Interviewer: The target is a cyclic-phosphate processing Receiver domain-containing protein from a marine sediment metagenome: MLVFILEDDPVRMEKFIRELSCDEIHHVETVDAGKELLLKNKYDLLLLDHDLGGEQMVDSWKQNTGYQLAKFIPKTQNKDTPCITHTCNPAGADNILSVLPHAIKVPFPSLNIAAIGEFVEQHKQGM

The starting design is a 65-residue minibinder: QRRRSALAGIVNEEVDEAFEEFYDLLEGGASDEVIDSAMERFREEFPDQYDDLVRFYRRYRRRRQ

Structure prediction before any mutation:
């Protein structure tokens, strides 16, 4: 399982590395870096934060937000890739869902990271 | 063995409710004393997720300044 993660918090990222069952993670902290990887690779899962640069409750219209990357995703080979937005910003999550309606909104404190691997594998097998 | 069943497994519902309540206190302008009490209750009930709450709260407060 190849996983894409947009996350600027190193403590959250350490938890993903420790608890997420996958073969390889591609981690970016900015929208521009994320666009590059999404054009080059087809992922099995996208994990999107919204608030980047160490800020919370960031306006989605700002260039470096998960919403801006989410608007780009439908233009790539990852348009249908399973997506979880783990942001704690409710407006940011709703904006991500508006352009990626298949995404799942799960604030990071309530995200069961250990269960994600089984969820993705069942999705791939259609079971 | 549906995708919906597996999907439900990725949300800790009890934590999700507690976090939503905490977020509502912040947005409603609750006093520092009320917030500190809510954080203590979260720590007692969800010790494994408490650090995630603390890091969210620190970033939330930073934006207010």
């Amino acid at each position: 399982m190849l996983v894409f993660i947009l996350e600027d918090d190193p403590v959250r990222m350490e938890k993903f590395i420790r608890e997420l069952s996958c073969d390889e993670i591609h981690h970016v902290e900015t929208v521009d870096a994320g666009k590059e990887l999404l054009l080059k690779n087809k992922y099995d899962l996208l994990l999107l934060d919204h608030d980047l640069g160490g800020e919370q409750m960031v306006d989605s219209w700002k260039q470096n937000t998960g919403y801006q990357l989410a608007k780009f995703i439908p233009k790539t080979q990852n348009k249908d890739t399973p997506c979880i937005t783990h942001t704690c910003n409710p407006a940011g999550a709703d904006n991500i869902l508006s352009v990626l309606p298949h995404a799942i909104k799960v604030p990071f404190p309530s995200l069961n990271i250990a269960a994600i691997g089984e969820f993705v594998e069942q999705h791939k097998q259609g079971m | 063995q549906r995708r919906r069943s597996a999907l439900a497994g990725i949300v800790n519902e009890e934590v999700d409710e507690a976090f939503e309540e905490f977020y509502d206190l912040l947005e409603g302008g609750a006093s520092d004393e009320v917030i500190d009490s809510a954080m203590e209750r979260f720590r007692e009930e969800f010790p494994d997720q408490y650090d995630d709450l603390v890091r969210f709260y620190r970033r939330y407060r930073r934006r207010r300044q």

How does it sit?

Designer: A binder loop rests I10 on target I84, A115, I116 and F119, and makes backbone hydrogen bonds to target S110 and N112. Helix 2 covers target P107 and P109, while helix 4 reaches the acidic target D8 and D9. All structures and binding effects here are computed, not measured, and may be mistaken.

Interviewer: Binder R55 pairs with target D9, R59 with target D8, and R63 hydrogen-bonds to the target backbone at Q56 and M57. Should I worry about R55K/R59E/R63M?

Designer: Yes, binding is predicted to worsen, with no reliable placement. E59 probably repels the aspartates, though it isn't isolated.

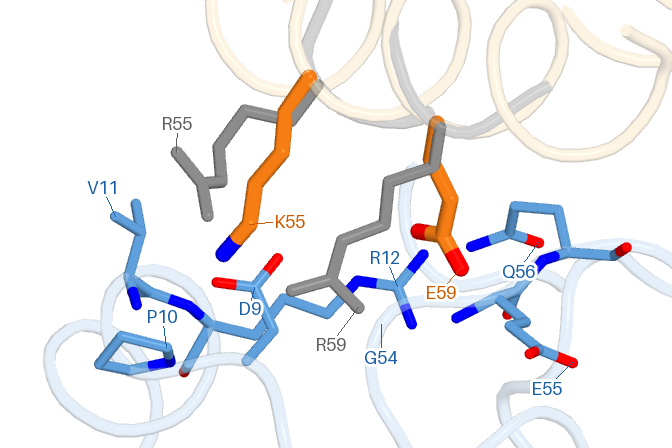
R59E and R55K, overlaid on the earlier pose near target D9 and Q56, with old side chains gray, new ones orange and target residues blue. Only one of the repeated predictions is pictured each time, with dashes for its possible hydrogen bonds; only those that persist from model to model count as bonds in the text.

Interviewer: Binder F56 touches target Q56, M57 and C88. Before I order F56W/R59K, does it hurt?

Designer: No, it's essentially neutral in the prediction. W56 keeps target M57 and C88, and K59 pairs with target D9, so lysine seems an adequate substitute. The start remains the working design.

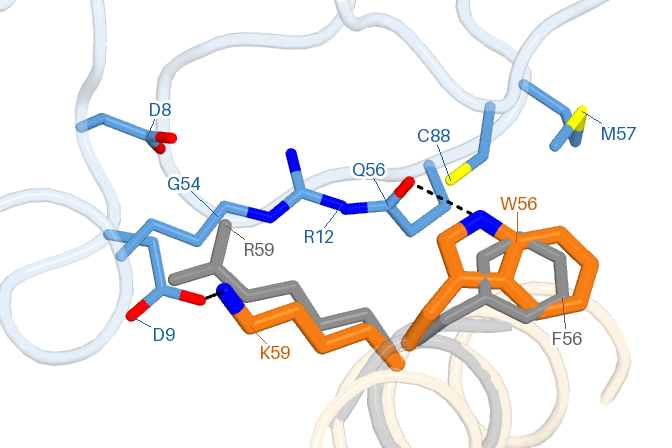
R59K and F56W beside target D9, M57 and C88.

Interviewer: Binder R3 has no lasting contact. Would R3Y/F56W/R59E hurt?

Designer: Yes, it's predicted to hurt badly, and no convincing pose emerges. Tryptophan was tolerated before, so I suspect the charge reversal.

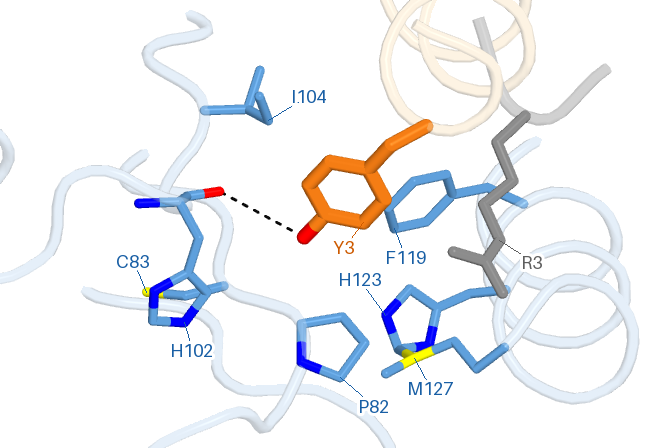
R3Y near target I104, F119 and H123.

Interviewer: Binder L7 lies against target I104 and F119. Is R3N/L7A an upgrade?

Designer: No, it's a predicted sideways move. Neither new residue holds a contact, suggesting that leucine's packing is dispensable.

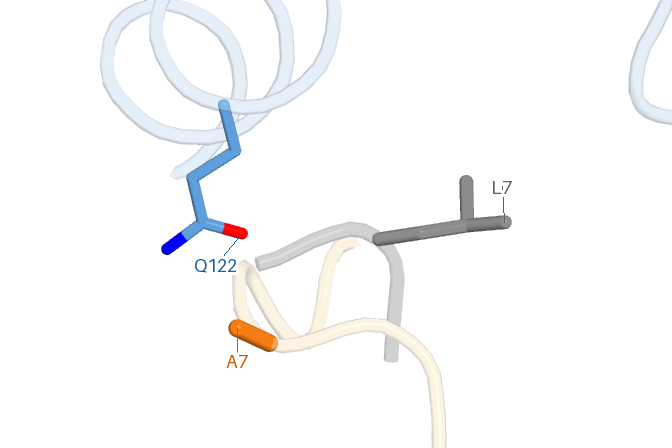
L7A near target Q122, with the old binder overlaid on the new pose.

Interviewer: Binder R2 has no steady partner, and D48 grazes target K15. Is the effect of R2L/L7I/D48N positive, negative or null?

Designer: Null, as modelled. I7 keeps leucine's partners, and N48 gives up a contact that was only marginal.

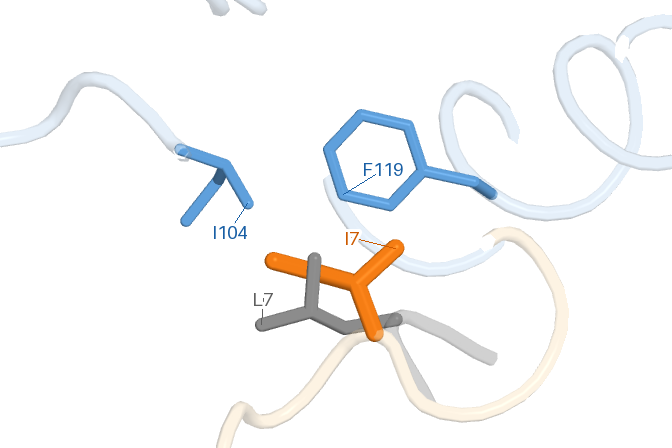
L7I beside target I104 and F119.

Interviewer: R3L/R55I/R59I replaces both arginines facing the target aspartates. Might that wreck binding?

Designer: Binding is predicted to worsen, and the placement becomes uncertain. Isoleucine cannot form salt bridges, which likely matters on this acidic patch.

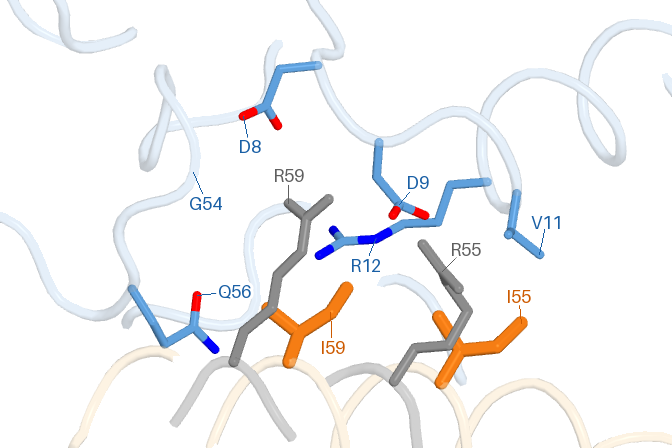
R59I and R55I near target D8, D9 and V11.

Interviewer: Besides its salt bridge, binder R59 touches target G54 and Q56. Does R59T alone cost anything?

Designer: Yes, predicted binding suffers. T59 only brushes target Q56 and M57, the binder shifts, and its R55 leaves target V11. This step argues for a long, positive side chain at 59.

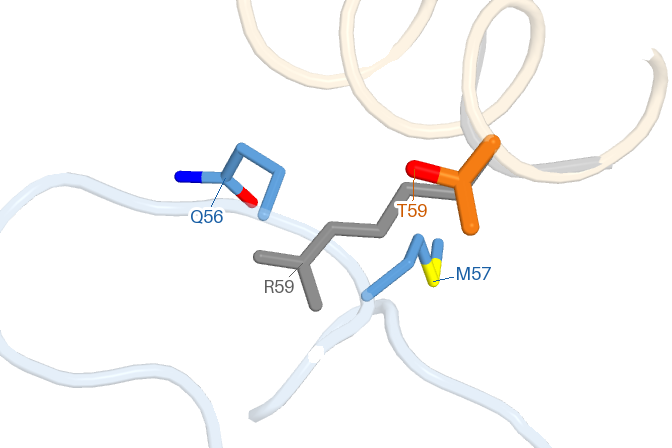
R59T near target Q56 and M57, with the old binder overlaid on the new pose.

Interviewer: Would R63F hurt, given that arginine's hydrogen bonds to the target backbone?

Designer: No real effect is predicted. F63 leans on target E55 and Q56, so those bonds look replaceable.

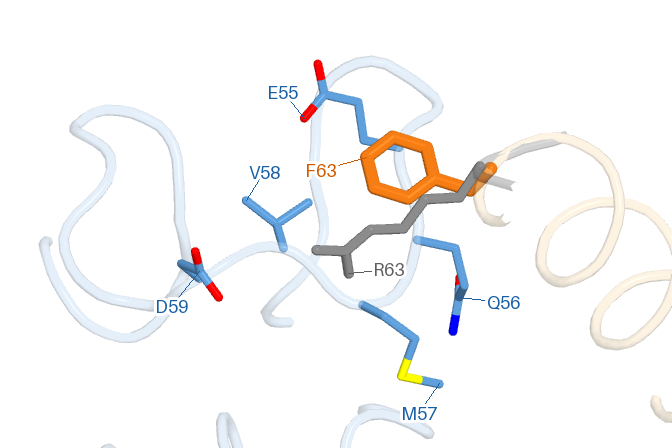
R63F beside target E55, Q56 and M57.

Interviewer: Binder I10 sits on its hydrophobic patch, binder V11 touches target V106, and R55 pairs with target D9. Is I10V/V11L/R55H an upgrade?

Designer: Yes, a predicted upgrade, and it becomes the working design. V10 loses target I84 but keeps its other partners, L11 stays on target V106, and H55 hydrogen-bonds to target D9. The loop may fit better, but no single mutation can take the credit.

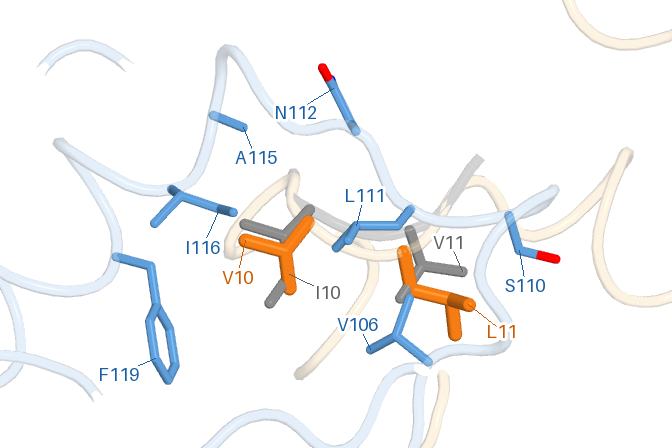
I10V and V11L among target V106, A115, I116 and F119.

Interviewer: Binder G9 and N12 bond through their backbones to target N112 and S110, and Y60 touches target M57. Which way does G9A/N12Y/Y60H move affinity?

Designer: The computed effect is strongly negative, with no dependable pose. Added bulk may distort the loop, though H60 could contribute.

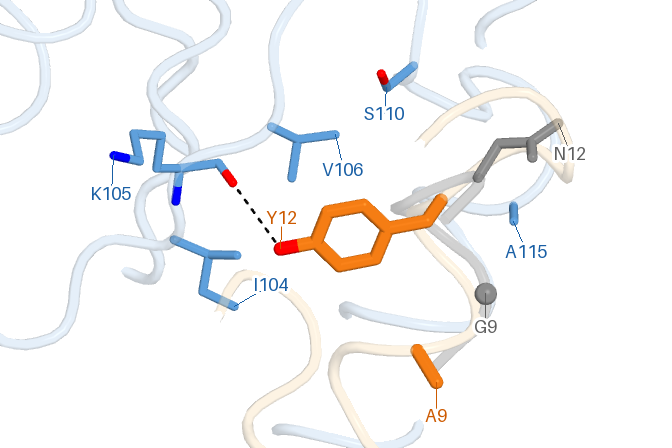
N12Y and G9A near target V106, S110 and A115.

Interviewer: Binder V10 touches target A115, I116 and F119, and D16 hydrogen-bonds to target S110. Should V10I/D16T worry me?

Designer: Yes, binding is expected to weaken. Yet I10 regains target I84, and T16 bonds to target S110 while touching target P107. The contacts don't explain the loss.

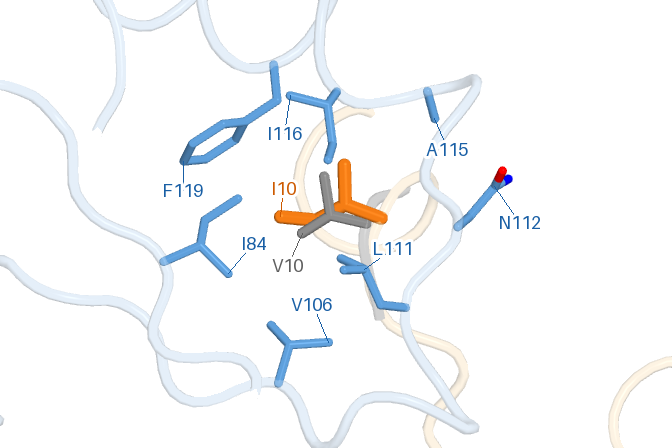
V10I among target I84, A115, I116 and F119.

Interviewer: Binder E20 has no steady partner, and R59 now pairs with target D8 and D9. Before I order E20Y/R59K, does it hurt?

Designer: No, it's predicted to help, and both mutations carry forward. Y20 reaches target P90 and P107. K59 keeps target D9, though near the like-charged target R12. Aromatic rings pack well on prolines, a plausible source of the gain, but tyrosine isn't tested alone.

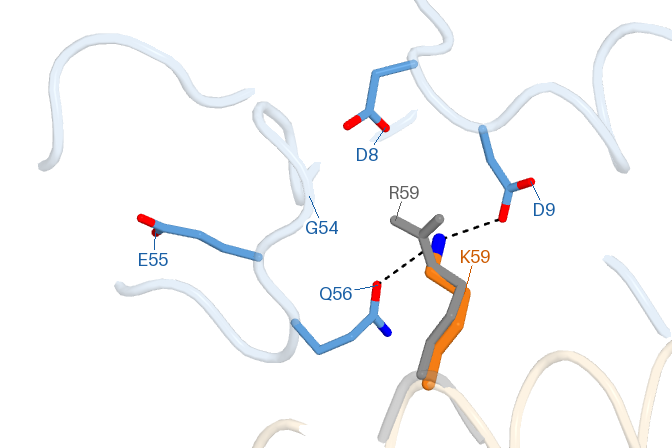
R59K beside target D8, D9 and Q56.

Interviewer: Binder L7 touches target I104, and V10 the hydrophobic patch. Would L7M/V10N hurt?

Designer: Yes, severely in the prediction, leaving no trustworthy pose. Position 7 has been tolerant, so polar asparagine on a greasy surface is the likelier cause.

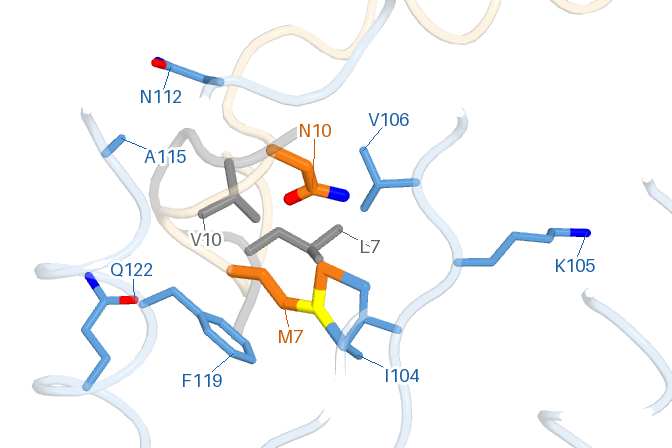
V10N and L7M near target I104, A115 and F119.

Interviewer: Binder R4 and S5 lack stable contacts, while H55 touches target D9 and V11. Is R4P/S5A/H55R an improvement?

Designer: No, predicted binding stays level, so we keep H55. Arginine restores the salt bridge to target D9, and either residue seems to serve.

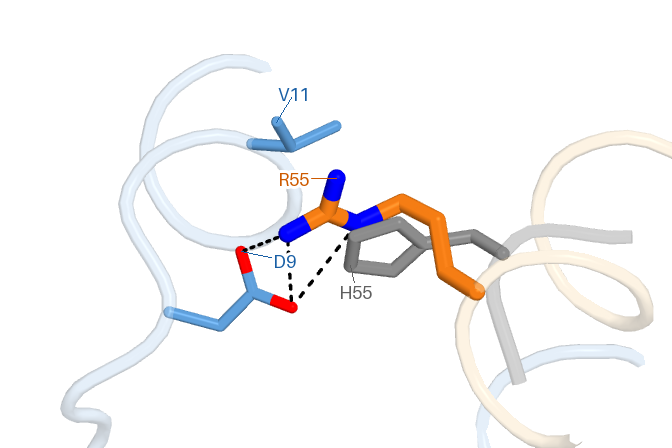
H55R beside target D9 and V11.

Interviewer: Binder A8 has no regular partner, L11 touches target V106, and Y23 touches target M57 and P90. Is A8K/L11F/Y23L positive, negative or null?

Designer: Strongly negative, as modelled. F11 and L23 keep those partners and K8 finds none, but binder V10 loses target A115. Phenylalanine may crowd the loop, though the contacts hardly explain so large a drop.

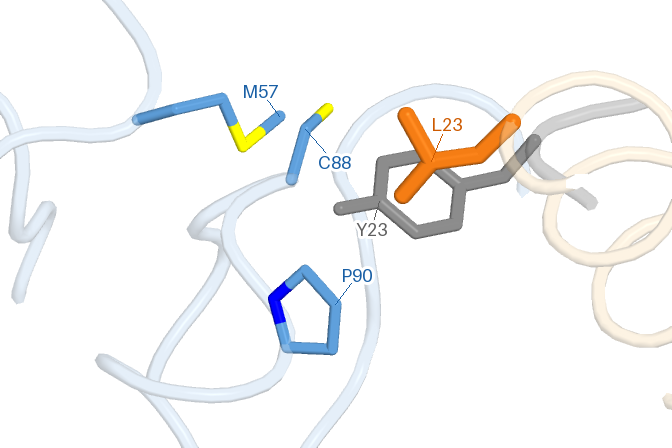
Y23L near target M57, C88 and P90.

Interviewer: Binder R3 is still unengaged, Y23 is as before, and R63 now just touches target Q56. Should I fear R3N/Y23L/R63S?

Designer: No, it's expected to enhance binding, and becomes the working design. L23 and S63 keep the same partners, N3 has none, and binder A6 regains target F119. The cause is unclear, but L23 alone probably doesn't explain the previous step's drop.

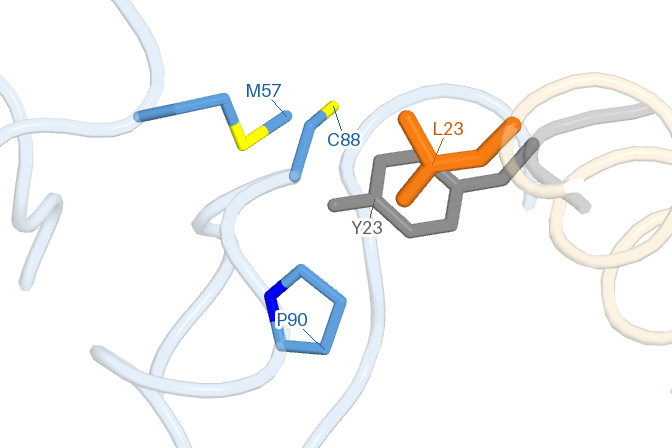
Y23L beside target M57, C88 and P90.

Interviewer: Binder D16 still hydrogen-bonds to target S110. Before D16A goes on the order sheet, does it hurt?

Designer: No, it's predicted to help, and we keep it. A16 trades that bond for contact with target P107. A small nonpolar group may suit this spot by avoiding the cost of partly burying a charge.

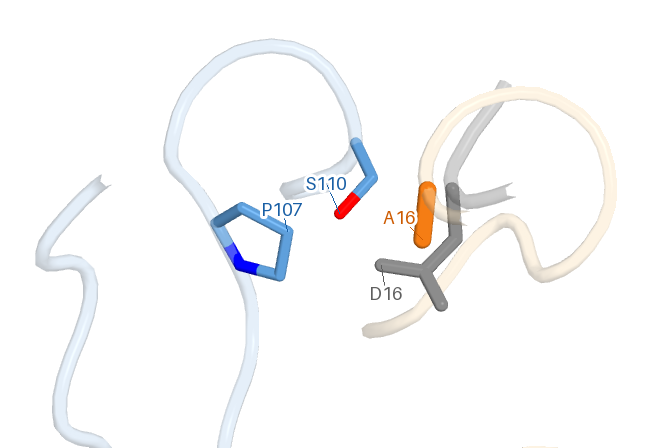
D16A beside target P107 and S110.

Interviewer: Which design comes out best?

Designer: The one carrying R3N/I10V/V11L/D16A/E20Y/Y23L/R55H/R59K/R63S, with a confidently modelled interface and far better predicted binding than the start: QRNRSALAGVLNEEVAEAFYEFLDLLEGGASDEVIDSAMERFREEFPDQYDDLVHFYRKYRRSRQ

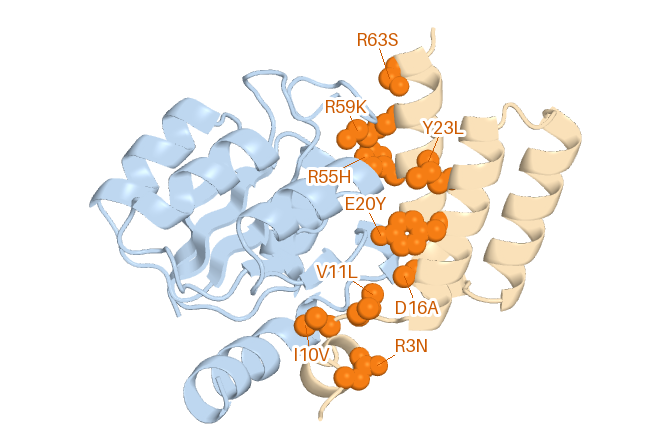
The final complex, with the target pale blue, the binder pale orange and side chains that differ from the start as orange spheres.

Interviewer: So what does this target want?

Designer: In the binder loop, the predictions favor valine at 10 against target A115, I116 and F119, and leucine at 11 against target V106, with G9 and N12 preserving the backbone bonds. On helix 2, they favor alanine at 16 and nonpolar or aromatic residues at 15, 19, 20 and 23, covering the target's prolines.

On helix 4, they favor lysine or arginine at 59 and histidine or arginine at 55, facing target D9, plus an aromatic at 56 against target M57 and C88. Binder D52 pairs with target K15, though it is never varied. Positions 7 and 63 look forgiving.

They disfavor losing the positive charge at 59 and, less certainly because those mutations come in groups, a polar residue at 10 or extra bulk at 9, 11 and 12.